Client: The target is the periplasmic chaperone Skp from Arboricoccus pini, possibly just one domain of it: MFVIPNVGNAEDAATSPASPDAKADQNALPMPTTVAAVVDFQRLMSDAKAAKDINDQVEARRKSYLDELSAEEQHLYDTDKEIARQRSVLAPEVYTQKRRDFEQRVQQAQRLSQERRQQLEAVRARALGTVRQAVIEVVDELAKQRGFNLVLPSSTVLLFAPDLDLTQDVLAILDKKLPHVEVPDTAN

The starting minibinder is: MELDPDDAERLSEIARYAELSLPFDDDGDDEERRERVARRMEAYLRRHGDRKLLAALRARRRR

Backbone model:
């Protein structure tokens, strides 16, 4: 079923079925009457079982990364304080080298922190992308089954009859087909 | 009262690693981020009894 939008036209009945001339013209294929439905895409992405599962996994990993970085942060502070305490007994060139070594370690920890932040965002986005794709597939299947040839996100629609809203049906199907999405260790 | 330059440098060093374990999600603007870093620095200085730097940090935050 091809979806050909007839957007903004309140007179869908003005669309005529094929005439003999229309059948002879390959570029003038008959336009179907628009049969539209809506879906609350934001609600699907927030309420889907897989989306909630992804959020739980991401939060657990975020906590694990924060625990890792907090431990390193504490270790850096203890090392910093120990080097400062040793200043009075170390030769100046030894103290200077210890400060330089410490600065390198801080830079390494800063790189790790940035990598963890980027990684968490990337794996979340990839996992939610899988859910987003599954939503589109379920909507496509359900629309074909019910004869809809246009599906709009409800956020773009001012008013619609409840019978046109596929959201609950899509959510039910999605939760059965995709109850869990594994958040990968890396986004690639 | 002006901060001791050595104390200001030390606070800047501590700030560099005090943000390692902050939340990864965007928690707001730069001012909110700076305030969270300052609170974490205060916790470290208090926990380790670094009274001179703690006083310097608190003076810097008061204005």
């Amino acid at each position: 079923m091809f979806v050909i939008p007839n957007v903004g036209n309140a007179e869908d009945a003005a669309t005529s079925p094929a005439s003999p001339d229309a059948k002879a013209d390959q570029n003038a294929l008959p336009m179907p009457t628009t049969v539209a439905a809506v879906v609350d895409f934001q609600r699907l992405m927030s309420d889907a079982k897989a989306a909630k599962d992804i959020n739980d996994q991401v939060e657990a990993r975020r906590k694990s990364y924060l625990d890792e970085l907090s431990a390193e942060e504490q270790h850096l502070y203890d090392t910093d304080k120990e080097i400062a305490r040793q200043r009075s007994v170390l030769a100046p060139e030894v103290y200077t080298q210890k400060r330089r070594d410490f600065e390198q370690r801080v830079q390494q920890a800063q790189r790790l922190s940035q990598e963890r932040r980027q990684q968490l965002e990337a794996v979340r986005a990839r996992a939610l992308g899988t859910v987003r794709q599954a939503v589109i597939e379920v909507v496509d299947e359900l629309a074909k089954q019910r004869g809809f040839n246009l599906v709009l996100p409800s956020s773009t629609v001012l008013l619609f009859a409840p019978d046109l809203d596929l959201t609950q049906d899509v959510l039910a199907i999605l939760d059965k087909k995709l109850p869990h999405v594994e958040v990968p260790d890396t986004a690639n | 009262m002006e901060l001791d330059p050595d104390d200001a440098e030390r606070l800047s060093e501590i700030a560099r690693y005090a943000e390692l374990s902050l939340p990864f999600d965007d928690d707001g603007d730069d001012e909110e981020r700076r305030e969270r870093v300052a609170r974490r620095m205060e916790a470290y200085l208090r926990r380790h009894g670094d009274r001179k730097l703690l006083a310097a940090l608190r003076a810097r935050r008061r204005r």

Where does it sit?

Consultant: Its first two helices lie against a helical site on the target, where hydrophobic residues such as Leu69, Leu76, Phe102 and Val106 mix with charged ones such as Glu73, Asp80 and Arg99. All structures and outcomes here are computed, so real binding may differ. Each design is compared with the template, the best sequence so far.

Client: What about changing the binder's arginine 10 to glutamine and leucine 45 to valine?

Consultant: Arg10, in the first helix, forms a salt bridge with the target's Asp80, while Leu45, in the second, rests on its Tyr77. The pair is predicted to diminish binding sharply, leaving no reliable pose. Losing the bridge may matter, but either substitution could be responsible.

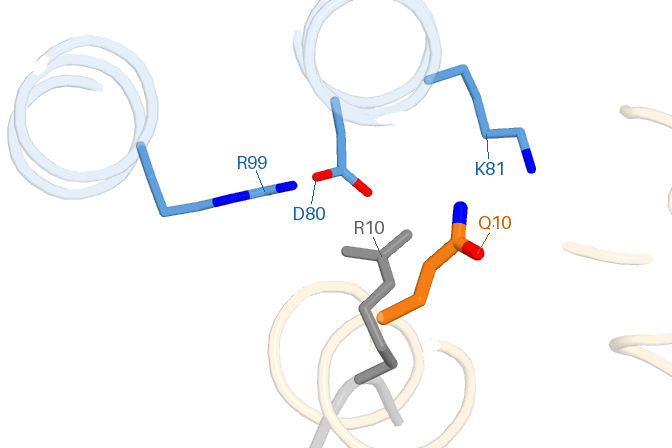
Arginine 10 to glutamine near Asp80, Lys81 and Arg99, with the old side chain gray, the new one orange and target residues blue. Here and below, any dashes link polar atoms that lie close in one sampled model; the text follows the consensus of the predictions, so the two can differ.

Client: And arginine 10 to glycine, phenylalanine 24 to tyrosine and aspartate 50 to glutamate?

Consultant: Phe24 nestles among the target's Tyr65, Leu66, Leu69, Arg116, Arg117 and Leu120; Asp50, in a loop, grazes Tyr77. This design scores far below the template and cannot be placed confidently. It again removes Arg10, so the added hydroxyl's effect is unknown.

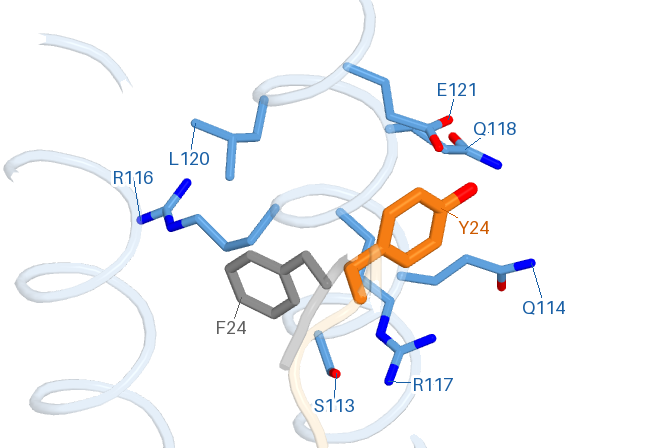
Phenylalanine 24 to tyrosine, overlaid on the template's pose near Arg116, Arg117 and Leu120.

Client: Leucine 20 to glycine, alone?

Consultant: Leu20, in the first helix, packs against the target's Glu73, Ala109 and Gln110, and its backbone hydrogen-bonds to Ser113. Glycine is computed to be strongly unfavorable, with no dependable pose. It probably leaves a gap and loosens the helix.

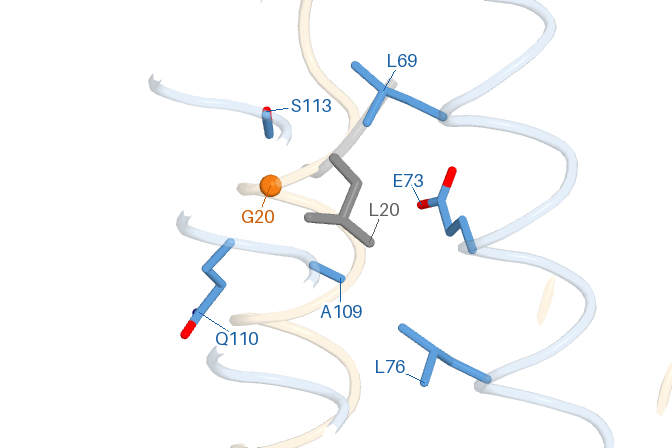
Leucine 20 to glycine, overlaid on the template's pose near Glu73, Ala109 and Gln110.

Client: How about arginine 10 to lysine?

Consultant: The contact at stake is the bridge to Asp80. The design is predicted to bind much more weakly, and its placement is uncertain. Charge alone seems insufficient; arginine's longer reach and multiple hydrogen-bond donors may be needed.

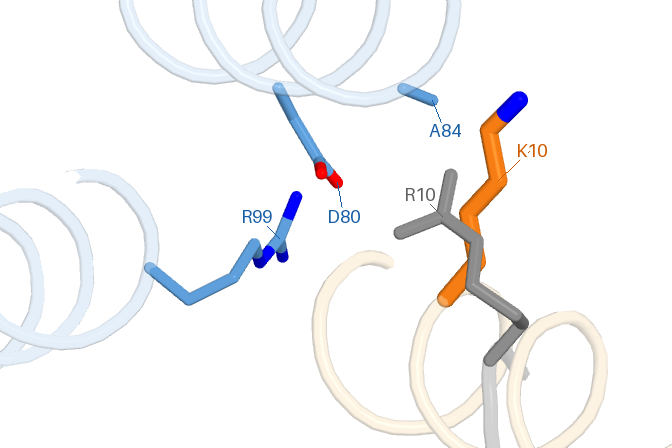
Arginine 10 to lysine, overlaid on the template's pose near Asp80, Ala84 and Arg99.

Client: Glutamate 13 to phenylalanine, arginine 16 to alanine and histidine 48 to arginine?

Consultant: Glu13 sits near the target's like-charged Glu103. Arg16 touches Val106 and hydrogen-bonds to Gln110, while His48 hydrogen-bonds to Gln74 and leans on Tyr77 and Lys81. The combination scores below the template, without a trustworthy pose. An arginine beside Lys81 could be repelled, though nothing isolates that.

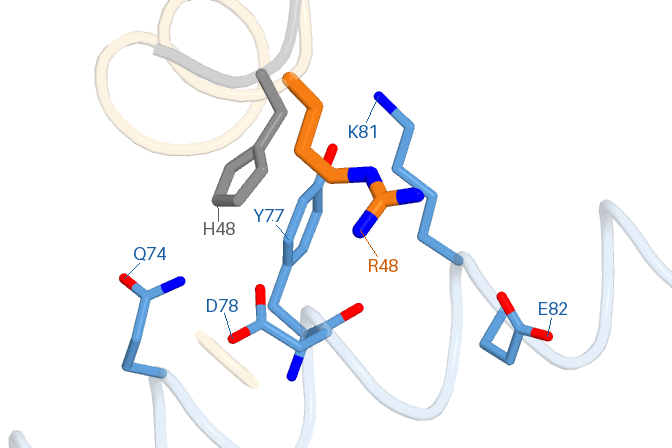
Histidine 48 to arginine, overlaid on the template's pose near Gln74, Tyr77 and Lys81.

Client: What does leucine 20 to tyrosine do?

Consultant: It replaces the side chain lying between the target's Glu73 and Ala109, and is predicted to diminish binding greatly. No convincing pose emerges; the ring and hydroxyl may be too bulky.

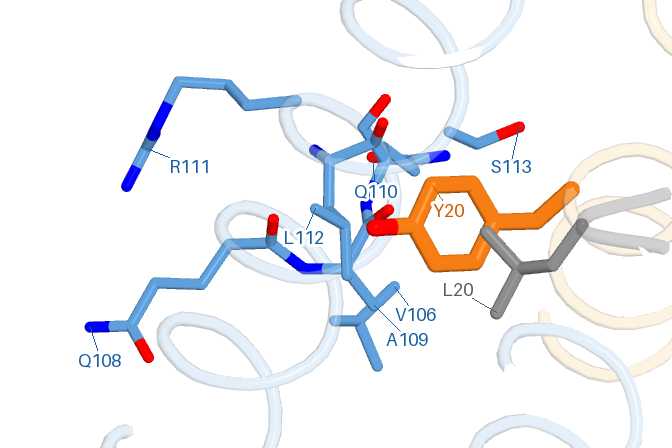
Leucine 20 to tyrosine, overlaid on the template's pose near Ala109, Gln110 and Ser113.

Client: And leucine 20 to phenylalanine?

Consultant: The same leucine packing is at stake. Phenylalanine is computed to be unfavorable, though less so than tyrosine, and the pose remains uncertain. Even without a hydroxyl, a ring seems to fit poorly.

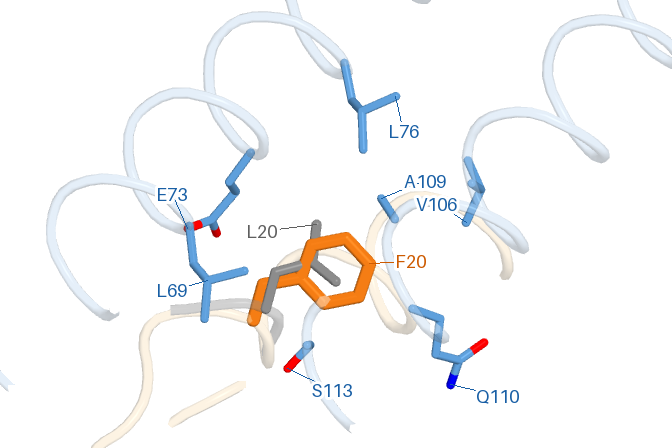
Leucine 20 to phenylalanine among Leu69, Glu73, Ala109 and Gln110.

Client: Leucine 20 to isoleucine, aspartate 25 to glutamate and histidine 48 to glutamate?

Consultant: Leu20 and His48 start with the contacts already described, and Asp25, in a loop, brushes the target's Arg62. This design is predicted to bind more tightly and becomes the template. Ile20 keeps leucine's partners and adds Glu72. Glu48 loses the Gln74 bond but stays against Tyr77 and Lys81, while Glu25 remains peripheral. A compact hydrophobe at 20 and an acid near Lys81 both seem suitable, but the credit cannot be divided.

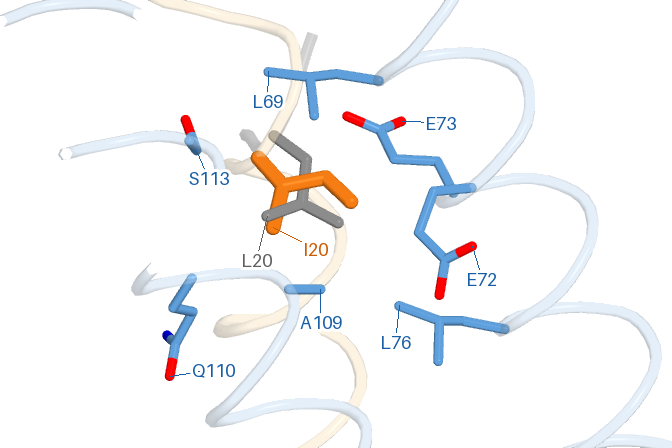
Leucine 20 to isoleucine among Glu72, Glu73, Ala109 and Gln110.

Client: Alanine 18 to glutamine with glutamate 48 to aspartate?

Consultant: Ala18 only skims the target's Glu73, and Glu48 lies against Tyr77 and Lys81. The result scores far below the template, with no settled pose. Glutamine might crowd its surroundings, or aspartate might be too short.

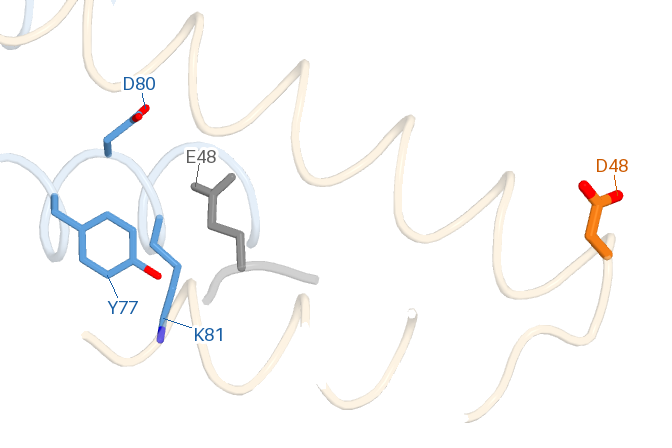
Glutamate 48 to aspartate, overlaid on the template's pose near Tyr77, Asp80 and Lys81.

Client: Glutamate 19 to glutamine with glutamate 25 to tryptophan?

Consultant: Glu19 has slight contact with the target's Glu73, as Glu25 does with Arg62 and Leu66. Predicted binding is essentially unchanged, so the template stays. Both replacements remain on the fringe, which probably explains why even tryptophan is tolerated.

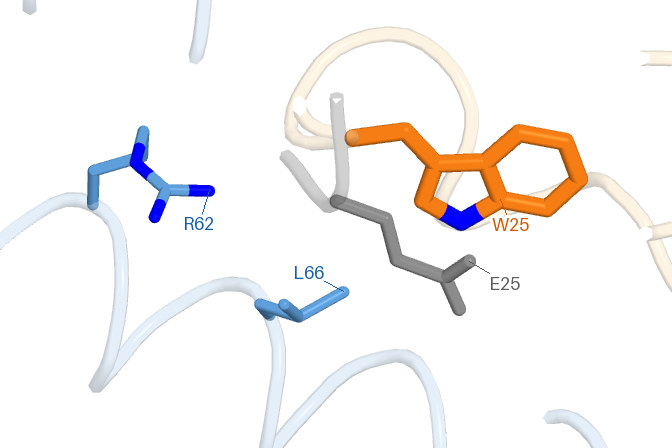
Glutamate 25 to tryptophan beside Arg62 and Leu66.

Client: Arginine 10 to alanine, glutamate 13 to tyrosine and tyrosine 44 to histidine?

Consultant: In this template, Arg10 bridges to the target's Asp80 and Glu13 to its Arg99, while Tyr44 hydrogen-bonds to Glu73 and packs against Tyr77. The set is computed to be highly unfavorable and yields no credible pose. That fits the other Arg10 replacements, although all three substitutions may contribute.

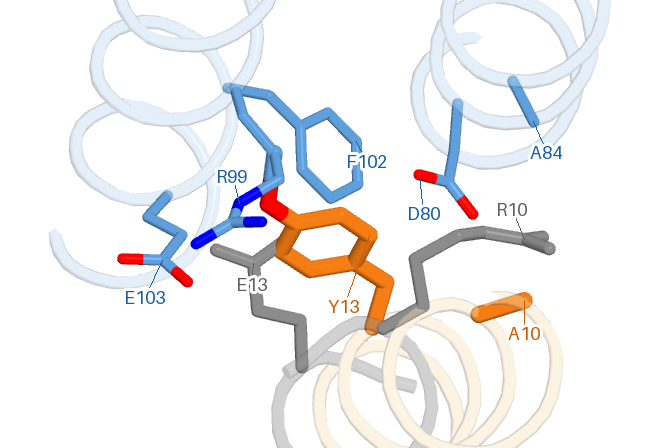
Glutamate 13 to tyrosine and arginine 10 to alanine near Asp80, Arg99, Phe102 and Glu103.

Client: Tyrosine 17 to phenylalanine with glutamate 31 to aspartate?

Consultant: Tyr17 sits among the target's Leu76, Tyr77, Asp80, Phe102 and Val106, hydrogen-bonding to Asp80; Glu31 has no lasting target contact. The pair is predicted to boost binding, and both enter the template. Phe17 retains the packing without the hydrogen bond, and Asp31 stays off the interface. This largely hydrophobic pocket may prefer a plain ring, though that substitution is not isolated.

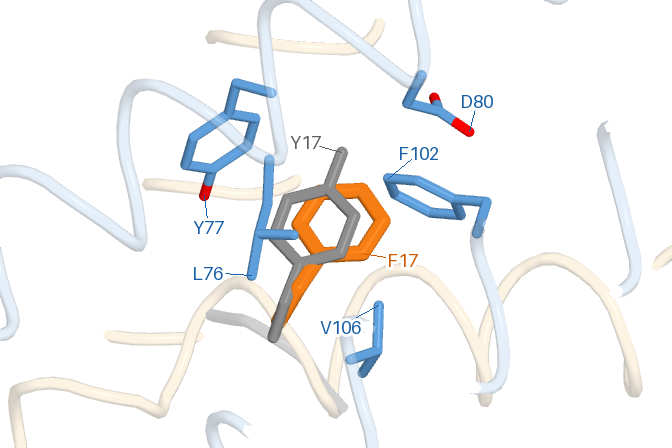
Tyrosine 17 to phenylalanine among Leu76, Tyr77, Asp80, Phe102 and Val106.

Client: Glutamate 13 to glutamine, phenylalanine 24 to alanine and arginine 40 to phenylalanine?

Consultant: Glu13 pairs with the target's Arg99 and Arg40 with its Glu73, while Phe24 packs broadly from Arg62 to Arg117. This design is predicted to bind far more weakly. Gln13 still hydrogen-bonds to Arg99, but Ala24 touches only Arg117 and Phe40 makes no sustained contact. The emptied pocket at 24 is a likely cause, perhaps alongside the lost bridges.

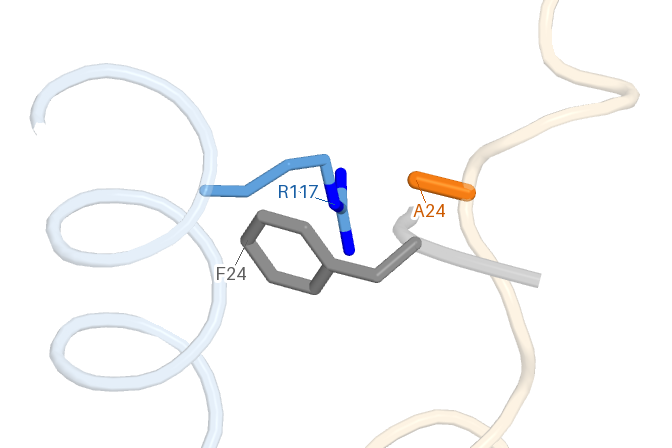
Phenylalanine 24 to alanine near Arg117, with the earlier binder overlaid on the new pose.

Client: Glutamate 13 to isoleucine, alone?

Consultant: Glu13 holds that salt bridge to Arg99. The design scores above the template and replaces it. Ile13 packs against the target's Phe102, Glu103 and Val106, and the binder's Asp4, Asp6 and Asp7 gain bridges to Arg87. Extending the hydrophobic patch apparently outweighs the lost ion pair. The earlier aromatics here came with other substitutions, so their own effect is unclear.

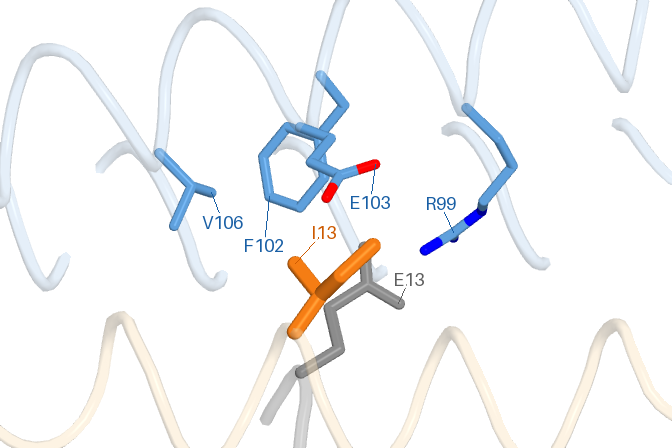
Glutamate 13 to isoleucine among Arg99, Phe102, Glu103 and Val106.

Client: Arginine 16 to lysine?

Consultant: Arg16 now bridges to the target's Glu103, touches Val106 and hydrogen-bonds to Gln110. Lysine scores about level with the template, which is kept. Lys16 only packs against Gln110, suggesting that the lost contacts contribute little.

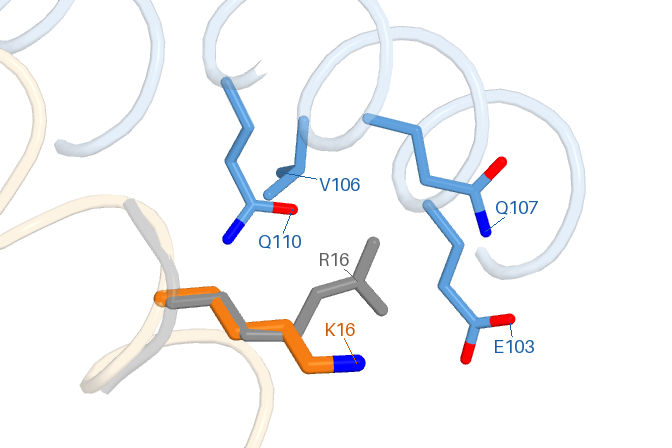
Arginine 16 to lysine near Glu103, Val106 and Gln110.

Client: Tyrosine 44 to leucine?

Consultant: Tyr44, in the second helix, packs against the target's Tyr77, Asp80 and Lys81, hydrogen-bonding to Asp80 and the backbone of the other two. Leucine is predicted to diminish binding substantially. It touches Glu73 and Tyr77 but loses those hydrogen bonds, so this position probably needs both tyrosine's reach and its polar tip.

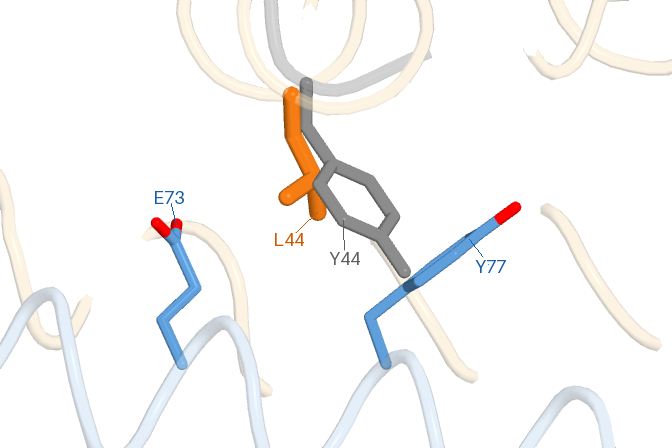
Tyrosine 44 to leucine near Glu73 and Tyr77, with the earlier binder overlaid on the new pose.

Client: Which design is best overall?

Consultant: The one carrying Ile13, Phe17, Ile20, Glu25, Asp31 and Glu48. It is predicted to bind far more tightly than the start, with a confidently modelled interface: MELDPDDAERLSIIARFAEISLPFEDDGDDDERRERVARRMEAYLRREGDRKLLAALRARRRR

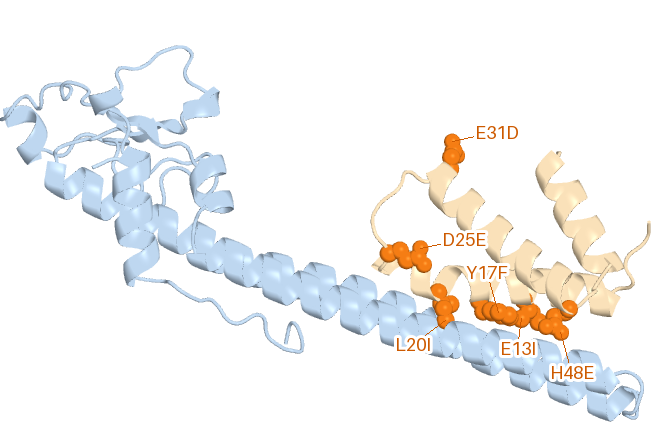
The final complex, with the target pale blue, the binder pale orange and side chains differing from the start as orange spheres.

Client: What does this target want from a binder?

Consultant: The predictions favor a hydrophobic stripe along the binder's first helix: isoleucine at 13 and phenylalanine at 17 against the target's Phe102 and Val106, a medium aliphatic side chain at 20 beside Ala109, and phenylalanine at 24 against Tyr65, Leu66 and Leu69.

Around that stripe, they favor arginine at 10 and tyrosine at 44, both engaging the target's Asp80. Glutamate at 48 pairs with its Lys81 and Arg85, and aspartates near the binder's start meet its Arg87, though their separate contributions are untested. Positions 16, 19 and 25 look more forgiving. The predictions argue against replacing Arg10, even with lysine, against glycine or aromatics at 20, against leucine at 44 and, less certainly, against shrinking Phe24.